A tyrosine sits on a β-strand of our target, offering a ring to pack against and a hydroxyl for hydrogen bonds. The protein is a peptidase C39-like domain-containing protein from Burkholderia lata, and the binder is a nanobody.

Target: MADCNCPADLLTALTAAGVNAQILAGPLSAQDITNQLKNSRAIGVRIAWSSSNAHFVSVFGIYDTQTQGIWVDVGDPDVGGGVGTTSLDALKANYRSGGGVWTHTYLTA

Starting nanobody: QVQLVESGGGLVQTGDSLRLSCAASGRDFSKYDMGWFRQAPGKERELVAAIWRRNGFAYYADFAKGRFTISRDNAKNMLYLRMSSLKPEDTAVYYCAAKRNAYVVQEFKDADYWGQGTQVTVSS

This is the structural model for those sequences.
Amino acid sequence: MADCNCPADLLTALTAAGVNAQILAGPLSAQDITNQLKNSRAIGVRIAWSSSNAHFVSVFGIYDTQTQGIWVDVGDPDVGGGVGTTSLDALKANYRSGGGVWTHTYLTA
Amino acid sequence: QVQLVESGGGLVQTGDSLRLSCAASGRDFSKYDMGWFRQAPGKERELVAAIWRRNGFAYYADFAKGRFTISRDNAKNMLYLRMSSLKPEDTAVYYCAAKRNAYVVQEFKDADYWGQGTQVTVSS
């Protein structure tokens, strides 16, 4: 249990903090991310490298550079300073160049 | 709150280079997406280049590609536009603009803060 960061773990923690949230399988589209952020709603993201190795991050910004792709601002407590930026494609399928895959989304209200 | 002050404009000859600067005051400069606009007499203000808050990714209008370079220095709260191979049609007032969370380049026209502009005149 302590090592899995299972999909329900973040929902349980949010509920305990009084935050209503909805869990969805898989990543969001760029349009859905944009719509959530324009409504000032935080997005939780579960990244998994294996069945026993997963991590929770947040998305708090998105921008479309047109020629250089779509990029997101990521809150990650394991990164120095707690924030970083990555391409949306990397967040979905190769987070931090380590092969991590976006498995679940947490929509807060 | 951000205040923006442009500098570096002037009268130059066709083919010359100029570097425009925009000094920003206020907290959280690194959280703003920045742009340069220009406006020639009798024309609408148009986006020249934009640079997002992190990673230095940039957008350039077609007329600016290959000739202009936008850059930013978050430690000094500065935005720059290096213009080379200047032409008479580049004559305009150049404005610095700041936008919080520009999701697409089109949102820069609705910038939160604008500078007062600096004149660039390119003689033939």

The tyrosine is the target's Y63. Numbering runs sequentially along each chain, with no antibody scheme, and every change is made in the binder. All structures and binding outcomes here are computational predictions, presumably reasonable guesses rather than measured results. Each mutant is built on the working design, the best so far.

## Mutant 1

We begin with Y59R in CDR2, and A102R and E107M in CDR3. The starting nanobody has no reliable placement, so their original contacts are unknown. Against it, this mutant is probably the weaker binder in the model. It too is unplaced, leaving no contacts to explain why.

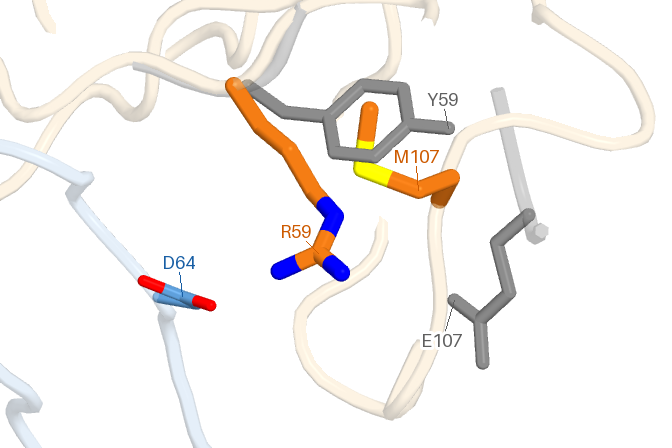
Y59R and E107M near target D64, with the old binder laid onto the new pose, old side chains gray, new ones orange and target residues blue. Only one of the repeated predictions is pictured each time, with dashes for its possible hydrogen bonds; the text counts only contacts that most of the models share.

## Mutant 2

N55K lengthens and charges a CDR2 side chain, while Y103V shrinks one in CDR3; neither has known contacts. After these changes, predicted affinity is lower. Again no trustworthy complex emerges, and we keep the starting sequence.

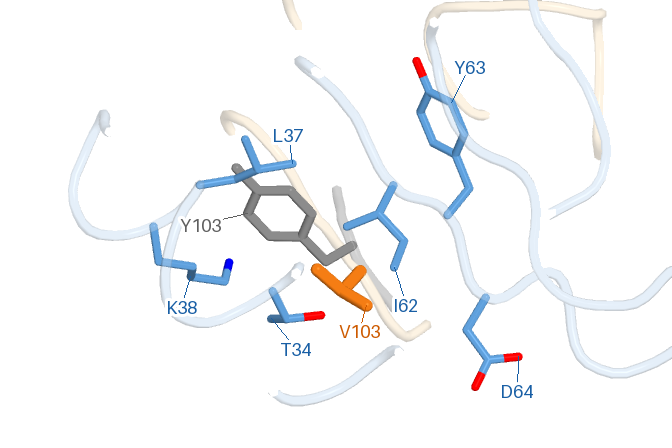
Y103V near target T34, L37, K38 and I62.

## Mutant 3

F57I and Y103M swap aromatic rings, still without known partners, for nonaromatic hydrophobic chains. If both are introduced, the target is predicted to find the nanobody a tighter partner, and this becomes the working design.

Now there is an interface to read. I57 rests against target T65, Q68 and W71. M103 lies on the target's helical L37 and K38 and forms a backbone-to-backbone hydrogen bond with target D64. Flexible methionine may fit the helix better than a rigid ring, though we cannot separate the two changes.

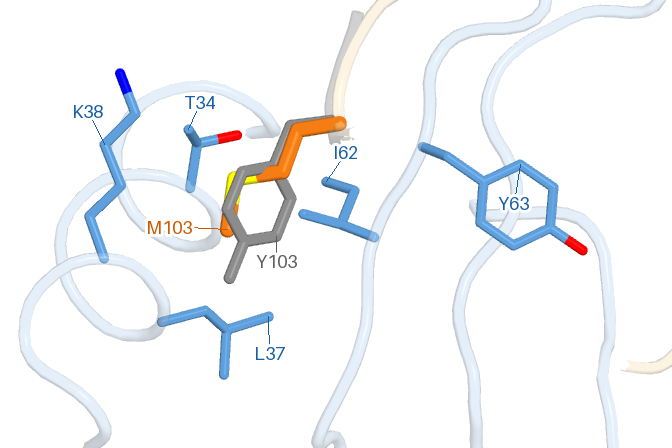
Y103M beside target T34, L37, K38 and I62.

## Mutant 4

W52M, N55H and I57H all lie in CDR2. W52 touches target Y63 and T65, N55 hydrogen-bonds to Y63 and touches T85, and I57 meets T65, Q68 and W71. With these changes, binding is expected to decrease.

M52 touches target Y63 and W71, H55 hydrogen-bonds to T85, and H57 keeps only W71. Neighbouring contacts rearrange too. The new polar bonds perhaps fail to repay the loss of hydrophobic bulk.

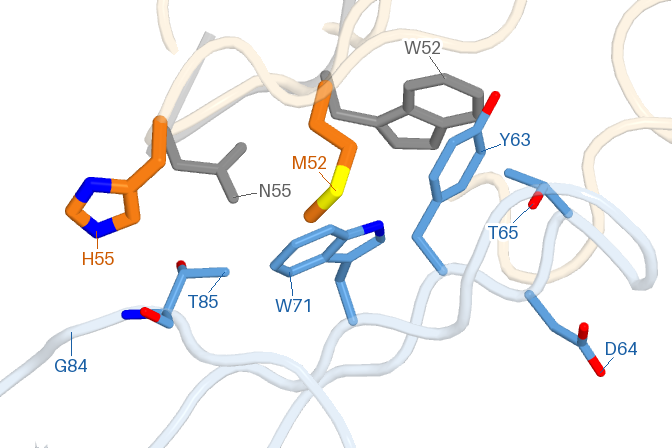
W52M and N55H near target Y63, T65, W71 and T85.

## Mutant 5

N55L replaces the amide that bonds to target Y63 and touches T85 with a similarly sized hydrocarbon. Its modelled binding is judged far better, and we carry it forward.

L55 gives up the hydrogen bond but packs against target W71 as well as T85. Covering a tryptophan's nonpolar surface is plausibly worth more than a bond that water can replace.

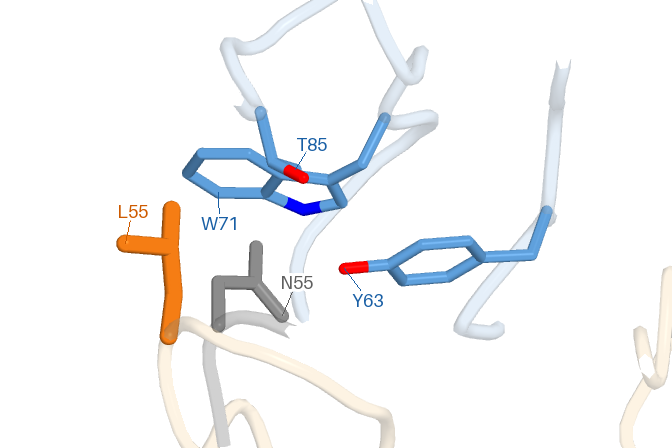
N55L with target Y63, W71 and T85.

## Mutant 6

Next come R54S, A58T and M103K. R54 forms a salt bridge with target D73 and touches T85, A58's backbone bonds to Q68, and M103 meets L37, K38 and D64. Carrying these changes, the binder is predicted to attach far less firmly.

Its placement becomes uncertain. Serine cannot make the salt bridge, and lysine would bring positive charge beside target K38; either could be responsible.

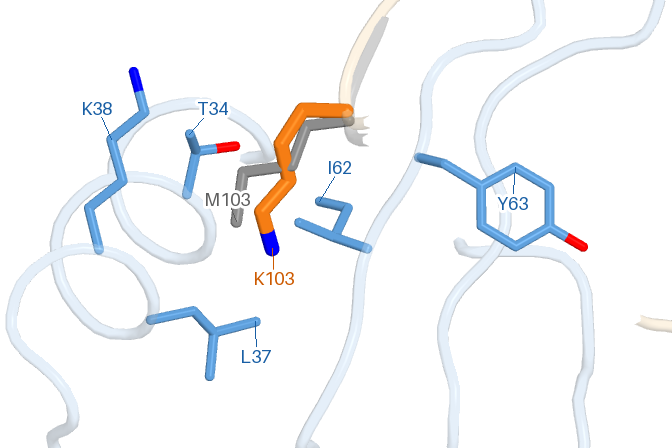
M103K laid onto the earlier pose, near target L37 and K38.

## Mutant 7

Here we have A58L, Y59F and Q106Y. A58's backbone bonds to target Q68, Y59 lies against Q66, and Q106 just grazes Q66. Versus the working design, this mutant is predicted to be the stronger binder, and it takes over.

F59 packs against target T65 and Q68, which L58 only brushes, and Y106 rests on Q66. Elsewhere, binder R53 and R54 gain hydrogen bonds to target Y63, while R53 loses its salt bridge to D73 and L55 leaves W71 and T85. The gain may reflect CDR2 resettling as a whole.

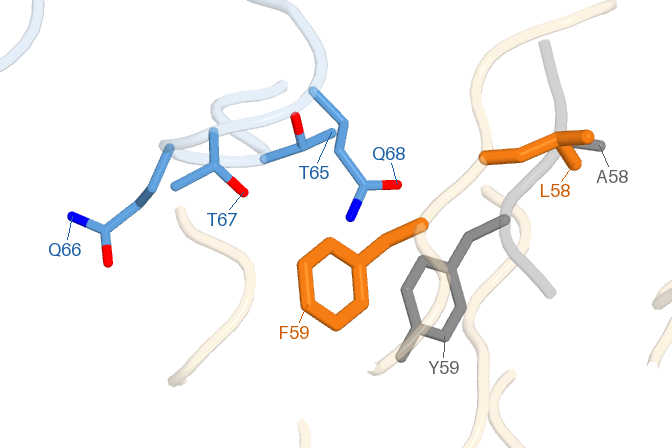
Y59F and A58L beside target T65 to Q68.

## Mutant 8

R54I replaces the arginine that packs against and hydrogen-bonds to target Y63 and T85 while pairing with D73. V105L enlarges a residue that touches target T65 and Q66 and bonds to D64, backbone to backbone. After both, computed affinity is much lower.

No dependable pose remains. Isoleucine lacks arginine's polar tip, and leucine might crowd the backbone pairing.

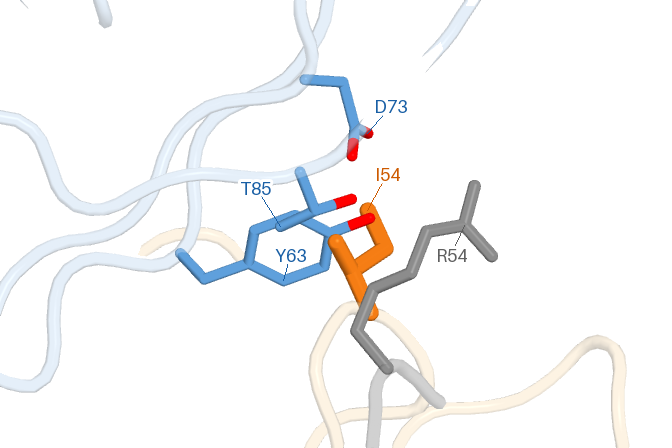
R54I laid onto the earlier pose, near target Y63, D73 and T85.

## Mutant 9

Y106T removes the ring resting on target Q66. With this change, the target is predicted to find the nanobody an essentially unchanged partner, so we retain Y106.

T106 makes only glancing contact with Q66, and binder R54 stops packing on target T85. The ring apparently contributes little.

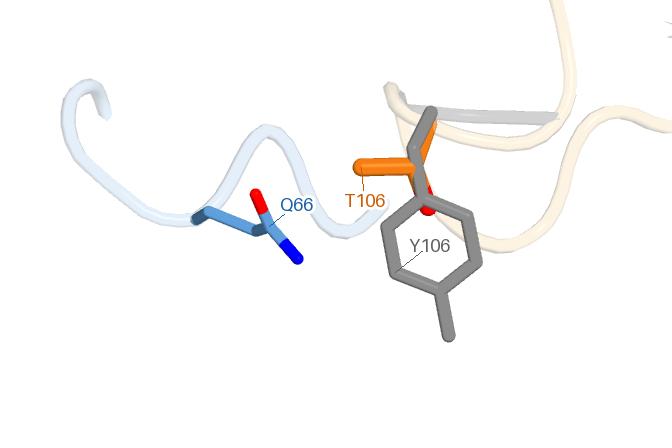
Y106T beside target Q66.

## Mutant 10

Consider R53L, R54F and V104M. Both arginines pack against and bond to target Y63, R54 also engages D73 and T85, and V104 touches D64 and Q66. Binding is expected to fall sharply.

The complex is no longer credibly modelled. Leucine and phenylalanine side chains cannot donate hydrogen bonds, a likely cost, although M104 may contribute.

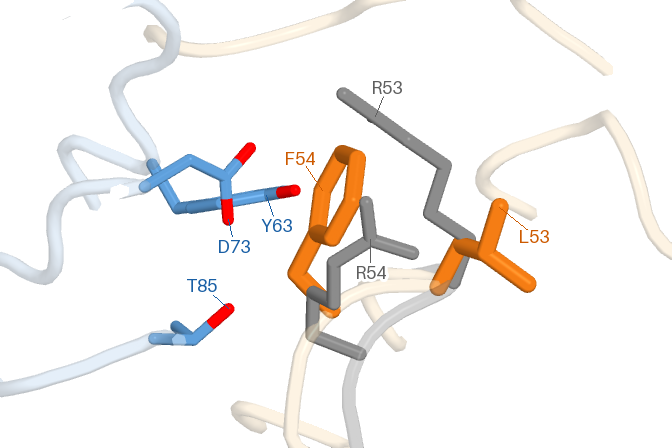
R54F and R53L laid onto the earlier pose, near target Y63, D73 and T85.

## Mutant 11

R54E and F59E introduce acids where arginine pairs with target D73 and phenylalanine covers T65 and Q68. Modelled binding is judged far worse.

Without a reliable pose, we can only infer that E54 would repel target D73 and that E59 would replace a broad packing surface poorly.

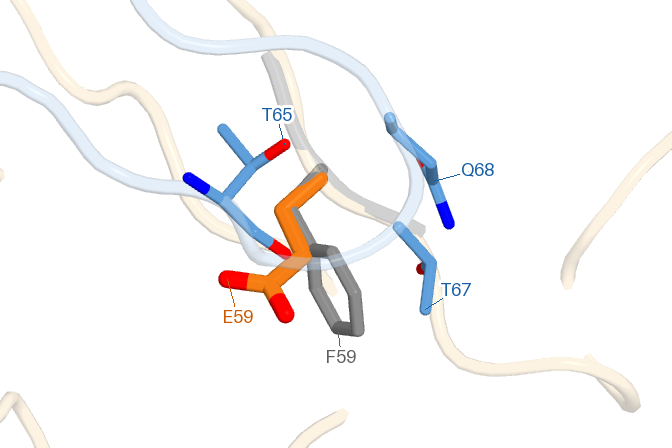
F59E laid onto the earlier pose, near target T65, T67 and Q68.

## Mutant 12

I57V and M103L both preserve hydrophobic character. I57 now touches target Y63 and W71, while M103 spans T34, L37, K38 and I62 and bonds to D64's backbone. Carrying the pair, the binder is predicted to hold much less firmly.

The pose becomes doubtful. Shape may matter here: valine is smaller than isoleucine, and leucine branches where methionine extends.

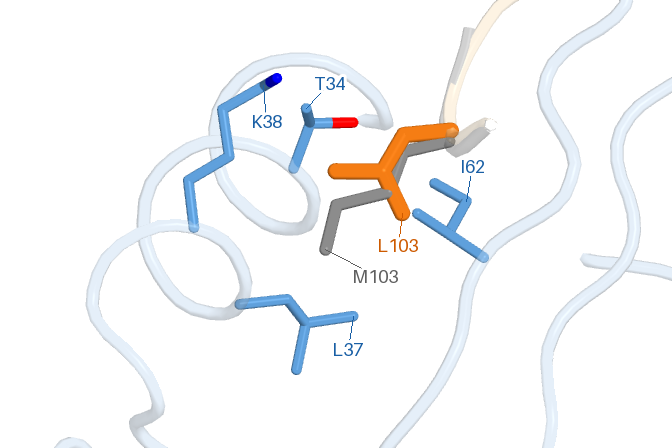
M103L laid onto the earlier pose, near target T34, L37, K38 and I62.

## Mutant 13

V105F places a ring where valine touches target T65 and Q66 and pairs with D64's backbone. Versus the working design, it is predicted to be a far weaker binder.

This change alone leaves the placement uncertain. A bulky side chain may prevent the backbones from approaching closely enough to bond.

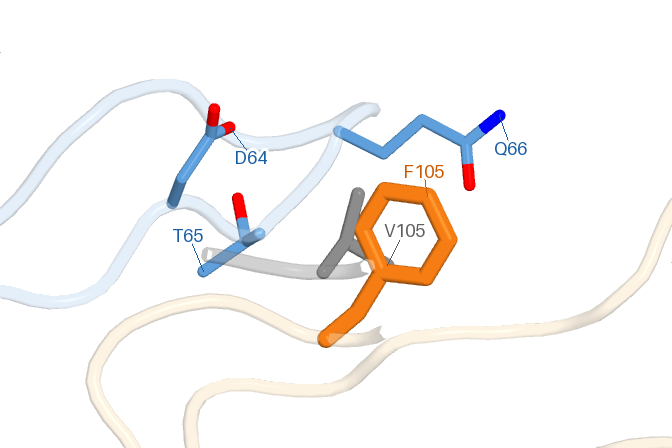
V105F near target D64, T65 and Q66.

## Mutant 14

Now take L58S, V104F and Y106F. L58 brushes target T65 and Q68, V104 meets D64 and Q66, and Y106 lies on Q66. After these changes, predicted affinity is far lower.

No convincing complex forms. Since position 106 tolerates threonine and L58 makes little contact, bulk at 104 is the leading suspect, though untested alone.

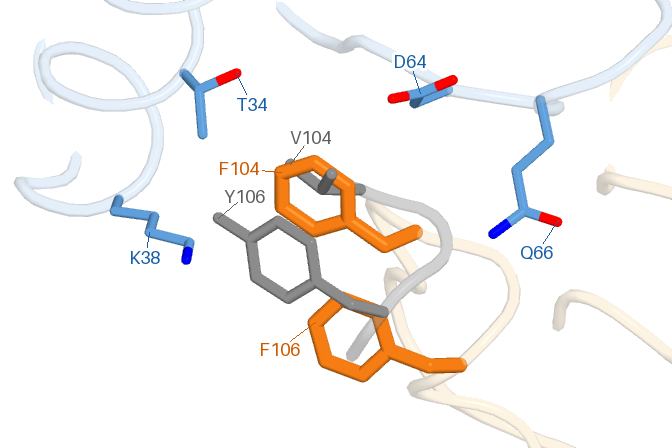
V104F and Y106F near target K38, D64 and Q66.

## Mutant 15

R53W replaces an arginine that bonds to and packs against target Y63, while L58I reshapes a residue skimming T65 and Q68. With both, the target is expected to find the nanobody a much looser partner.

The model cannot place it confidently. Tryptophan may be unable to reproduce arginine's bond to Y63, though branching at 58 could also disturb the loop.

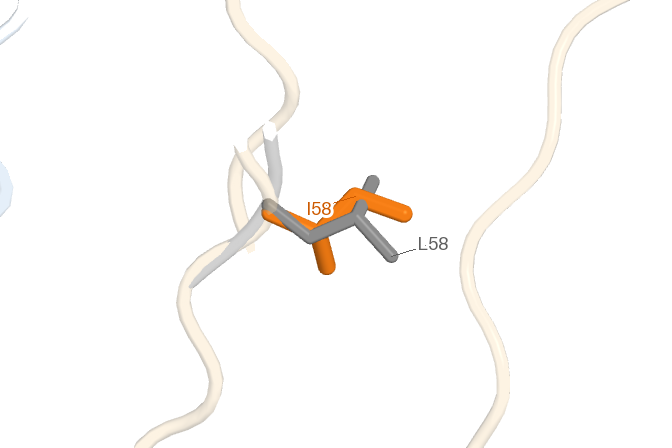
L58I laid onto the earlier pose, with no target residue close enough to draw.

## Mutant 16

F59S removes the ring on target T65 and Q68, and V104Y adds one where valine touches D64 and Q66. Binding is expected to decrease greatly.

The docking is unreliable. Lost packing at 59, crowding at 104, or both could explain it.

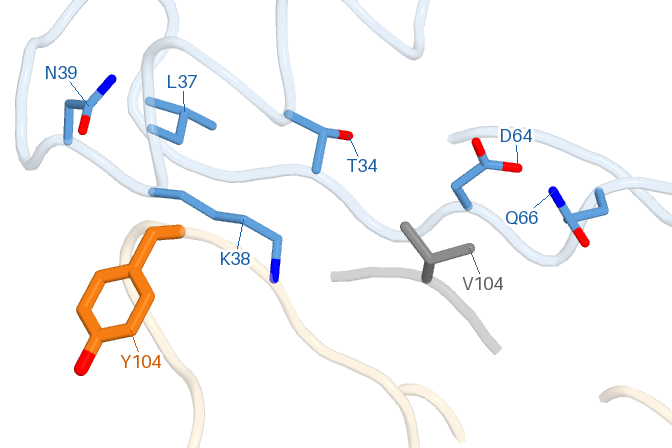
V104Y laid onto the earlier pose, near target K38, D64 and Q66.

## Mutant 17

R54Y, on its own, replaces the arginine engaging target Y63, D73 and T85. Predicted binding is judged far worse.

No secure pose survives. Tyrosine can pack and hydrogen-bond but has no positive charge, suggesting that arginine's charge and reach matter. That fits every other replacement tried here.

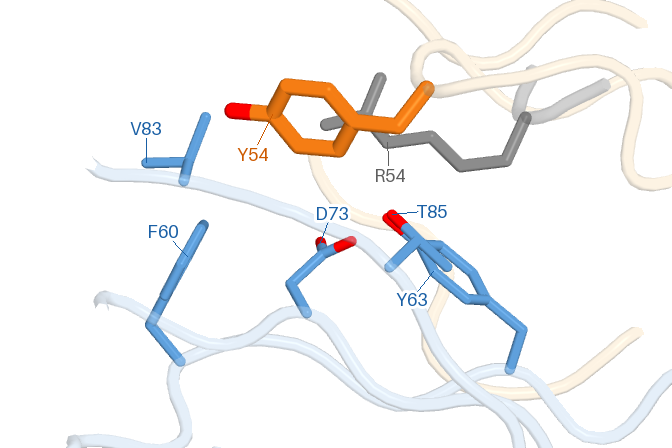
R54Y near target Y63, D73 and T85.

## Mutant 18

M103S shortens the side chain spanning target T34, L37, K38 and I62. Carrying it, the binder is predicted to attach far less firmly.

Its position becomes uncertain. Serine could still offer its backbone to target D64, so the loss probably lies in methionine's hydrophobic packing.

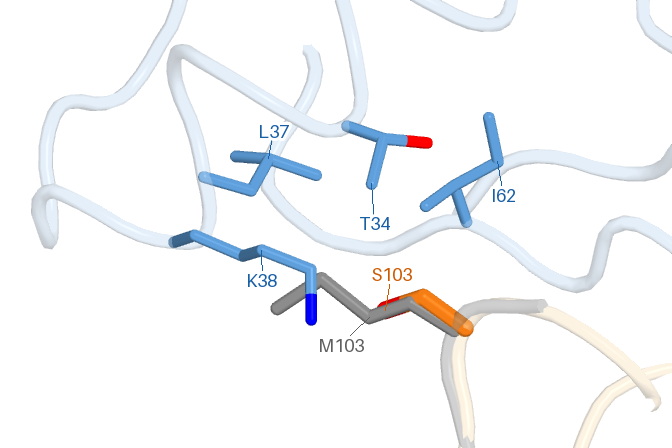
M103S laid onto the earlier pose, near target T34, L37, K38 and I62.

## What the target wants

The best design is mutant 7, which carries N55L, F57I, A58L, Y59F, Y103M and Q106Y. It has a confidently modelled interface and is predicted to bind far better than the start.

Final nanobody: QVQLVESGGGLVQTGDSLRLSCAASGRDFSKYDMGWFRQAPGKERELVAAIWRRLGILFYADFAKGRFTISRDNAKNMLYLRMSSLKPEDTAVYYCAAKRNAMVVYEFKDADYWGQGTQVTVSS

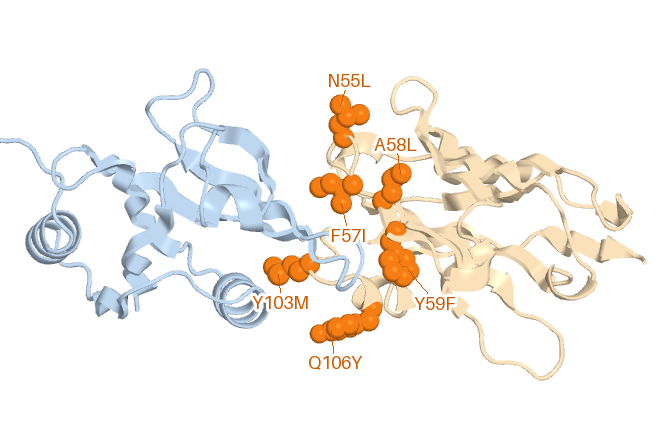
The final complex, with the target pale blue, the binder pale orange and side chains that differ from the start as orange spheres.

In CDR2, the predictions favor arginine at 54, reaching target D73, Y63 and T85, with R53 also bonding to Y63. Around them they favor hydrophobic packing: W52 on target Y63 and T65, I57 on Y63 and W71, and F59 on T65 and Q68. Leucine is preferred to asparagine at 55, although its direct contacts do not persist. The backbone of framework Y60 also bonds to target Q68.

In CDR3, they favor long, unbranched methionine at 103 against the target's helix and I62, followed by compact valines at 104 and 105. The backbones of 103 and 105 pair with target D64, and E107 forms a salt bridge with target K38. Position 106 appears more forgiving.

The clearest things to avoid, each predicted from a lone change, are trading R54 for an uncharged ring, shrinking M103 to serine and putting a ring at 105. Combined changes also argue, less decisively, against replacing R53, enlarging V104, or making 57 or 59 smaller or more polar.